The surface this binder covers is built largely from the N-terminal stretch of its target: an extended loop carrying a leucine and a proline, followed by a helical turn that presents a glutamate. Neighboring loops and strands add a mostly polar rim. The target is 2-dehydro-3-deoxy-phosphogluconate aldolase from a freshwater metagenome, and the binder is a 124-residue nanobody.

Target sequence: MTADTRLPITSVSEIAPQRIVPVLTIKSLDHVDAIASAVIKSGIKNIEVTLRTDVSLEALKKFAGYSELVVGVGSVKNRDDLSRAVDAGAVFAVSPGYMQEIGKLARELNVFYLPGVATSTEIMCAYSDGFEVLKFFPAEQLGGISTLSALAPVFPKVRFIPTGGINGKNVNDYLAKPFIAAVGGSWMFSGDLDLNNAAAVENAVLAAVKQVSSVGERS

Starting nanobody: QVQLQESGGGLVQAGESLRLSCAASGGDFSRFKMGWFRQAPGKEREFVASINPAETSTYAMDFVKGRFTISRDNSKNTLYLQMNSLKPEDTAVYYCAARRSITGETSDPNIVYWGQGTQVTVSS

Predicted complex (target, then binder):
């Protein structure tokens, strides 16, 4: 394991000060530069790259080359996924679920780790291992804000990052709740957006920032 | 640009203590996350401990937990590392590091500023 010469991330505010974590699945390396530029110019300055395609690790490495980006990996399902992503330059990691062996390795590697949860038992397991910020995934299919509003009072020291089904229509409803640290989503990159058109990508990312900025002043 | 200058290193016997200092200038110290790294001969530089900018919450690696204490004095723009119960394996050059907080609206969240290092040698 190579030495980490970065000061570790220990809070979500070091990743997502605007409370948006863009989640991307990269299908072509040709799209990386336009996306990176758009995310940097928007002020978001963070990105979660999923491990869902055969170019995912290469894309992660390319994004990590942008010194202005806080680059993380998503879809981490085992220890090898985490190790390879950290070697590629990821500084935070996100799983769709929680496995204790991944959490232990993340602590050994000083990587900020966001385990995924869907049930109270999973929240209890992750919290008992010291994880206080949890991905709630897939958020809308699990009942969204209604479900989180029932869970959050039972776990007052836990904050959530709902991911799955977040879009411009519901993002503000989530961010208005005090138990939400940030939202994860890909809605700014979906639909008919031409990822080869840098101006279109920039406009889409900026629109997402504007949506959240109208809510970001709530406590 | 922030400038960092370490001091307090030296030669000590196993079991003894040292206190390292890092003087910072050229910026608003209270906006920086601060940390200590160390590098033993022939090894990669490794993280030791960090402390958040305006908050005093700290984080340290297990291999030094209970023995090393990181602290800061924002009125003196100084970071400290109190090293107790020193072992020969703690022998290294110790580096002060700083990163501007992302919440401080910095232009580059990944830039780390380094001091020149101070040698700590622990003999058995």
């Amino acid at each position: 394991m190579t030495a980490d010469t970065r000061l570790p991330i220990t809070s979500v505010s070091e990743i997502a000060p605007q409370r948006i974590v863009p989640v991307l699945t990269i299908k072509s390396l040709d799209h990386v530069d336009a996306i990176a530029s758009a995310v940097i110019k928007s002020g978001i300055k963070n990105i979660e790259v999923t491990l869902r395609t055969d170019v995912s690790l290469e894309a992660l490495k390319k994004f990590a080359g942008y010194s202005e980006l806080v680059v993380g990996v998503g879809s981490v399902k085992n220890r090898d996924d985490l190790s390879r992503a950290v070697d590629a330059g990821a500084v935070f990691a996100v799983s769709p679920g929680y496995m204790q062996e991944i959490g232990k390795l993340a602590r050994e590697l000083n990587v900020f780790y966001l385990p995924g949860v869907a049930t109270s038992t999973e929240i209890m397991c992750a919290y008992s291992d010291g994880f206080e910020v949890l991905k709630f995934f897939p958020a809308e299919q699990l009942g969204g804000i209604s479900t989180l509003s029932a869970l959050a009072p039972v776990f007052p020291k836990v904050r959530f990052i709902p991911t799955g089904g977040i879009n411009g229509k519901n993002v503000n409803d989530y961010l208005a709740k005090p138990f939400i640290a940030a939202v994860g989503g890909s809605w700014m990159f979906s639909g008919d957006l031409d990822l080869n058109n840098a101006a279109a990508v920039e406009n889409a990312v900026l629109a997402a920032v504007k949506q959240v900025s109208s809510v970001g002043e709530r406590s | 640009q922030v400038q960092l200058q370490e001091s307090g290193g030296g030669l000590v016997q196993a079991g003894e203590s040292l206190r390292l200092s890092c003087a910072a200038s050229g910026g608003d110290f209270s906006r920086f996350k601060m940390g200590w790294f160390r590098q033993a001969p022939g090894k990669e530089r490794e993280f030791v401990a960090s402390i958040n900018p305006a908050e005093t919450s700290t984080y340290a690696m297990d291999f030094v937990k209970g023995r090393f204490t990181i602290s800061r004095d924002n009125s003196k723009n100084t970071l400290y590392l109190q090293m107790n119960s020193l072992k020969p394996e703690d022998t290294a050059v110790y580096y002060c590091a700083a990163r501007r907080s992302i919440t401080g609206e910095t232009s580059d969240p990944n830039i780390v500023y380094w001091g020149q290092g101070t040698q700590v040698t622990v003999s058995s």

Every structure and binding effect described here is computed, not measured. Residues are numbered sequentially along each chain, without an antibody numbering scheme. Each mutant is made from, and compared with, the best design so far, called the template.

In the starting model, the binder's framework residues F37, F47 and W114 cover target residues T5 to P8. K33 in CDR1 and R99 in CDR3 form salt bridges with the target's E14, while the later part of CDR3 runs along target K45 and S67 to V70.

Is Y59N+N110S expected to make the nanobody a weaker binder?

Prediction: Yes, weaker. In the template, binder Y59 in CDR2 rests against target T10 and hydrogen bonds to target N110. The binder's own N110, in CDR3, hydrogen bonds to the backbone of target S67 and L69. Shorter side chains may fail to reach these partners, but the mutant cannot be placed reliably, and neither mutation can be blamed alone.

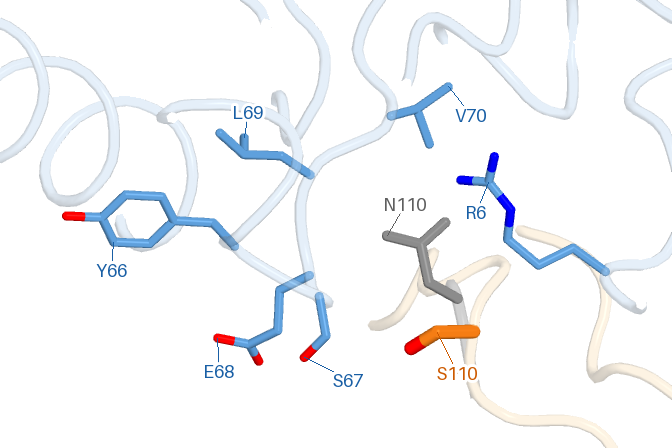
Binder N110S beside target R6 and Y66 to V70, with the old side chain in gray, the new one in orange and target residues in blue. In every panel, a dashed line is a polar contact in that particular model; the description keeps to bonds found in a majority of the models.

Does G35M compromise recognition of the target?

Prediction: Yes, severely. Binder G35, in CDR1, only grazes target L7, and with methionine there the model finds no convincing bound arrangement. Glycine has no side chain, so its contribution may be the room it leaves for the target's leucine.

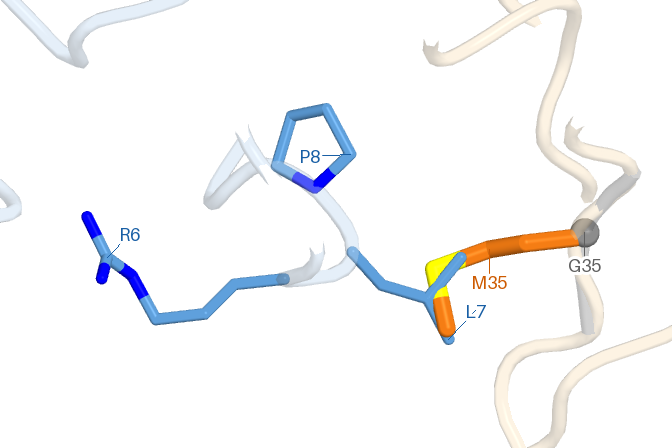
G35M near target R6, L7 and P8, with the mutant laid onto the template's pose.

How does G35N+D108L compare with the template in predicted affinity?

Prediction: It falls far short. Binder D108, in CDR3, touches and hydrogen bonds to target S67, a bond that a leucine side chain cannot make. Asparagine at binder position 35 again adds bulk beside target L7. Either could hurt, and no dependable complex emerges to help separate them.

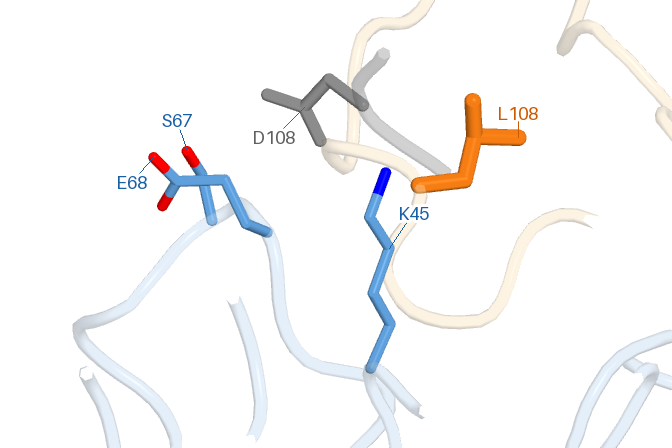
D108L near target K45, S67 and E68, with the mutant laid onto the template's pose.

With G104P, is modelled binding increased, decreased or unchanged?

Prediction: Greatly increased. Binder G104, in CDR3, has no lasting contact with the target. Proline lies against target P17 and Q18, and its backbone hydrogen bonds to target K45. Elsewhere, binder F47 gains contact with target L7, and binder Y59 with target P8. The ring probably supplies a nonpolar surface while stiffening a flexible loop. This mutant becomes the template.

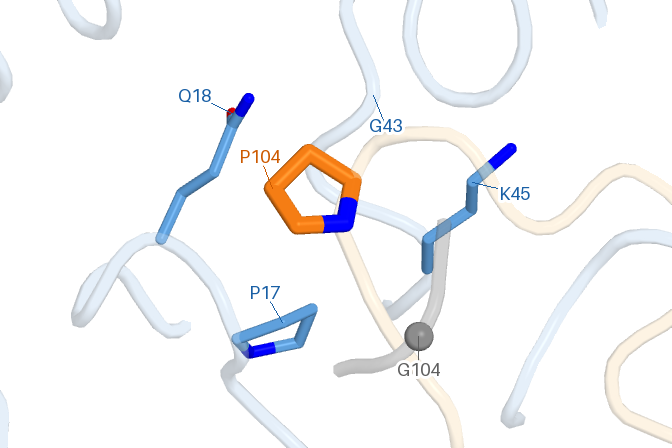
G104P with target P17, Q18, G43 and K45, the earlier binder laid onto the mutant's pose.

Does G35N on its own weaken predicted binding?

Prediction: Yes, by a wide margin. Glycine's light touch on target L7 gives way to a complex that cannot be modelled with confidence. Polar asparagine and nonpolar methionine have now each failed alone, which suggests that the trouble is size rather than polarity.

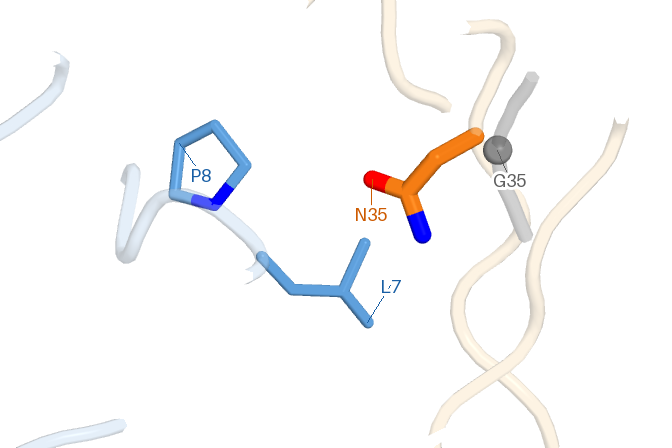
G35N beside target L7 and P8.

Is recognition of the target compromised by R99I?

Prediction: Yes, badly. Binder R99 hydrogen bonds to the backbone of target L7 and forms a salt bridge with target E14, linking the loop and the helix. Isoleucine lacks the reach, charge and side-chain donors for either job, which may be why the mutant has no well-defined position on the target.

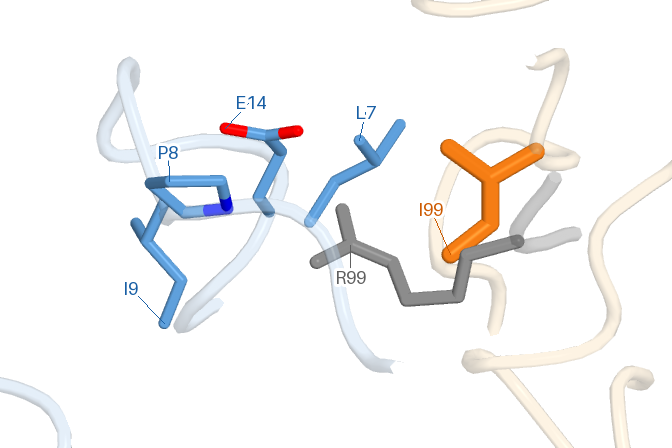
R99I with target L7, P8, I9 and E14.

Where does F32Y+I102P stand against the template in computed affinity?

Prediction: It outperforms the template. Binder position 32, in CDR1, makes no consistent target contact as either residue. In CDR3, I102 touches target E14 and P17, whereas proline keeps only E14. The gains appear elsewhere: binder N52 hydrogen bonds to target T10, and binder R99 settles against target L7. Proline may help shape the loop, but the two mutations were not tested apart. Both are carried forward.

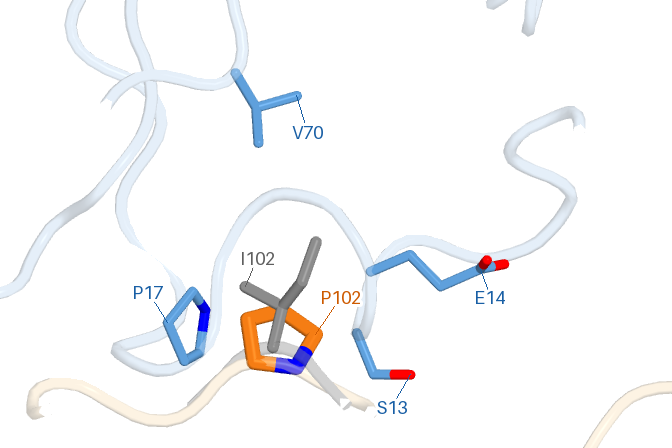
I102P with target S13, E14, P17 and V70.

Does S101V increase predicted binding, decrease it or leave it unchanged?

Prediction: Essentially unchanged. Binder S101, in CDR3, has no regular partner on the target. Valine just brushes target S13, while binder M61 loses contact with target N110. These small shifts bring no clear advantage, and the template keeps its serine.

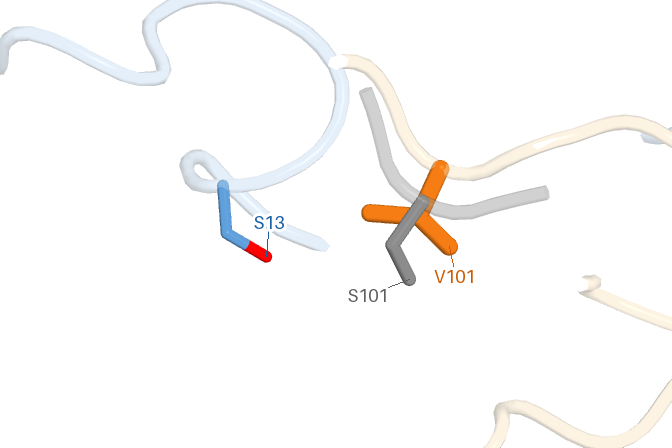
S101V beside target S13.

Is Y59T+N110I a weaker binder in the model?

Prediction: Yes, much weaker. Binder Y59 lies across target P8 and T10 and hydrogen bonds to target N110, but threonine scarcely reaches T10. At binder position 110, isoleucine exchanges hydrogen bonds to the backbone of target S67 and L69 for contact with E68 and V70. Binder N52 also loses its bond to target T10, and binder P104 loses touch with target Q18 and G43. Changing this pair has now hurt twice, suggesting that at least one of the original side chains matters.

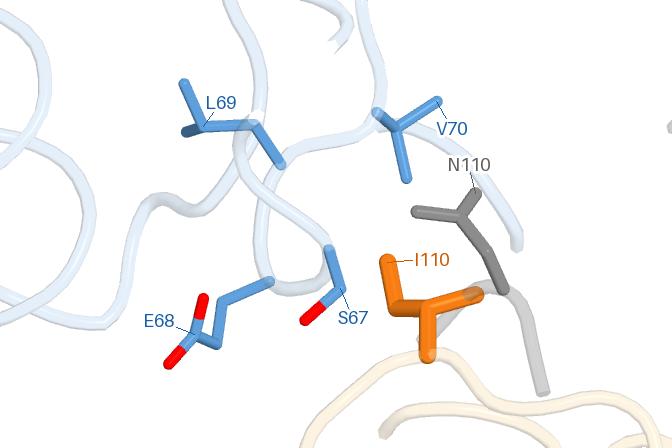
Binder N110I with target S67, E68, L69 and V70.

Does I111K impair recognition of the target?

Prediction: No, recognition is about the same. Neither isoleucine nor lysine at this CDR3 position holds a contact with the target, which may explain why a new charge is tolerated. Binder M61 loses its contact with target N110, at little apparent cost. The template stays as it is.

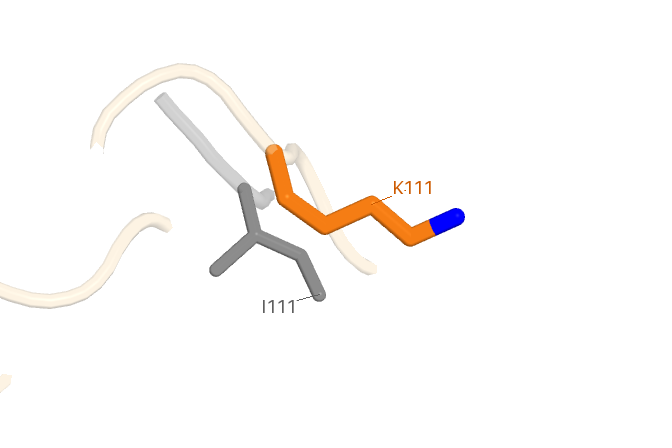
I111K, with no target residue near enough to be drawn.

How does the predicted affinity of G35D+P104R measure up to the template's?

Prediction: It falls far below, with no trustworthy bound structure. Aspartate puts bulk and charge where binder G35 skims target L7. Arginine replaces the binder proline that fits against target P17, Q18 and G43 with a long, flexible, charged chain. Given the earlier results at position 35, aspartate could account for the loss, so this says little about arginine itself.

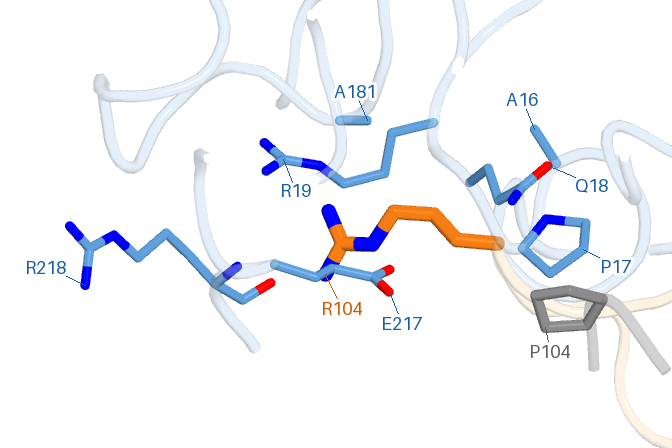
P104R near target A16 to R19, A181, E217 and R218, with the mutant laid onto the template's pose.

Is computed binding higher, lower or the same with S107H+P109Y?

Prediction: Lower. Both positions are in CDR3. Binder S107 lightly touches target K45, S67 and E68, and histidine keeps only faint contact with K45 and E68. Binder P109 sits against target E68 and V70, whereas tyrosine reaches target R6, I9, V70 and V91 and hydrogen bonds to the backbone of L7. These broader contacts do not explain the decline. Losing proline's constraint on the loop is one possibility, though histidine may contribute too.

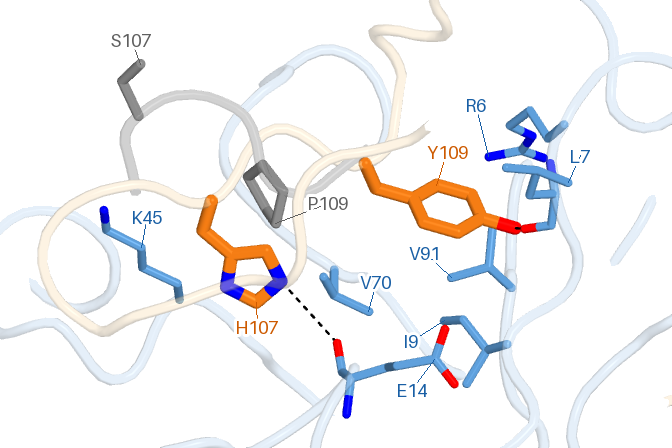
S107H+P109Y with target R6, L7, I9, E14, K45, V70 and V91.

Does P104N make for weaker predicted binding?

Prediction: Yes, far weaker. Asparagine keeps proline's contacts with target Q18 and G43 but loses P17. Binder P102 picks up target P17 and binder D108 gains a hydrogen bond to target S67, while binder M61 parts from target N110. Since both glycine and asparagine rank far below proline, the ring's rigidity and its fit against target P17 are plausible reasons.

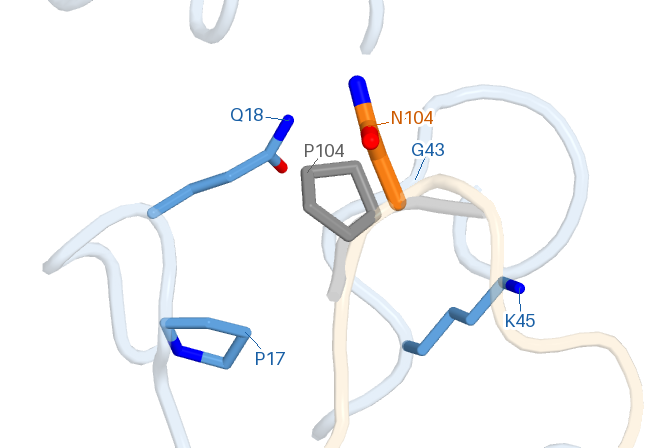
P104N with target P17, Q18, G43 and K45.

Does recognition suffer with S50K+A98Y?

Prediction: Yes, heavily. Binder S50 in CDR2 and A98 in CDR3 are small residues at the very edge of contact with target L7. With lysine and tyrosine in their places, the model cannot settle on a complex. Crowding around that leucine is a reasonable inference, although either mutation might be responsible.

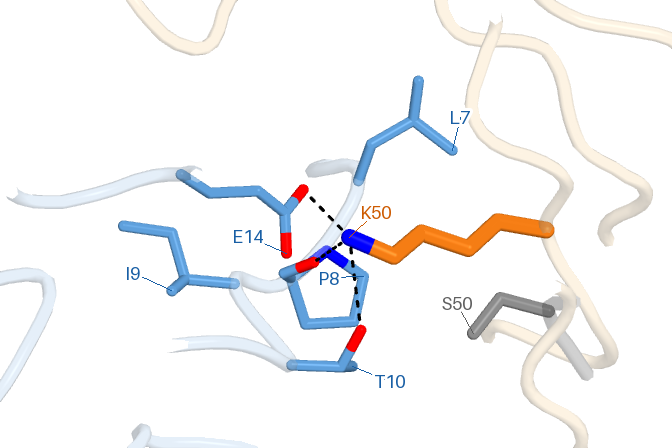
S50K with target L7, P8, I9, T10 and E14.

How does S101V+I111K compare with the template in expected affinity?

Prediction: It comes out ahead. Binder V101 now rests against target S13, where serine had no stable contact, while binder position 111 still has no steady partner. Each mutation alone made little difference to this same template, so the gain belongs to the pair. The contacts do not show how lysine helps. Both mutations are kept.

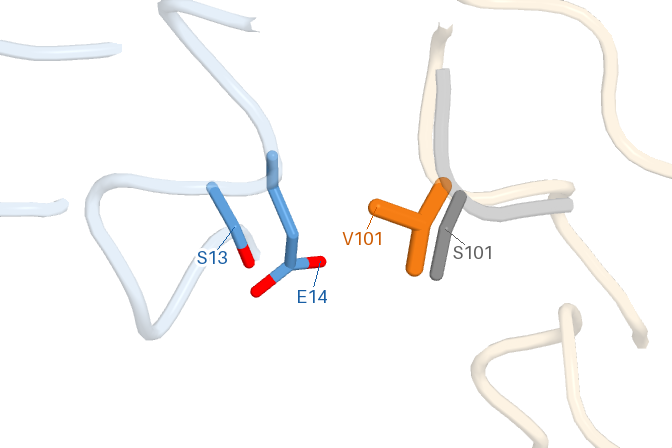
S101V beside target S13 and E14.

The best design of the series is F32Y+S101V+I102P+G104P+I111K. It ranks far above the starting nanobody in predicted binding, and its interface is modelled with confidence.

Final nanobody: QVQLQESGGGLVQAGESLRLSCAASGGDFSRYKMGWFRQAPGKEREFVASINPAETSTYAMDFVKGRFTISRDNSKNTLYLQMNSLKPEDTAVYYCAARRVPTPETSDPNKVYWGQGTQVTVSS

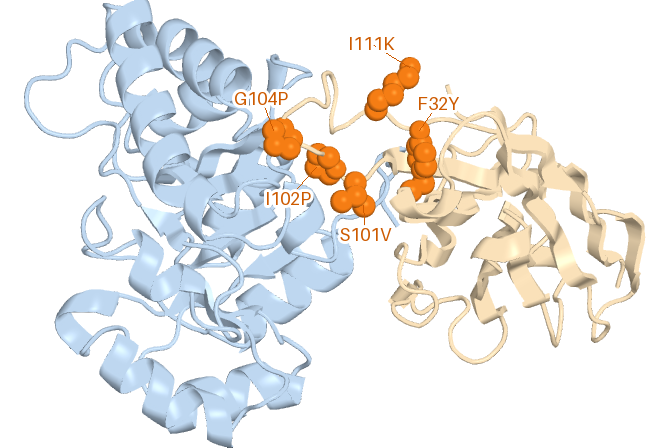
The whole final complex, with the target in pale blue, the binder in pale orange and the side chains that differ from the start as orange spheres.

What does this target want from a binder? The predictions favor an aromatic cradle for its N-terminal loop, with binder F37, F47 and W114 covering target T5 to P8. They also favor long, positive side chains at binder K33 and R99, which pair with target E14 and hydrogen bond to the loop's backbone. Around this core, binder N52 bonds to target T10, binder Y59 to target N110, and binder N110 to the backbone of target S67 and L69. Of these binder positions, only R99 was tested alone, so the others rest on modelled contacts or paired mutations.

In CDR3, the clearest preference is for proline at 104, against target P17, Q18 and G43. The best design also has prolines at 102 and 109, though their separate contributions are unknown, and valine at 101 is favored in combination with lysine at 111.

The predictions argue against filling the space beside target L7: they favor glycine at binder position 35 and, less certainly, small residues at 50 and 98. They also disfavor replacing R99 with isoleucine, or changing the hydrogen-bonding binder pair Y59 and N110 together. On this surface, a residue that hardly touches the target may matter for the room it leaves.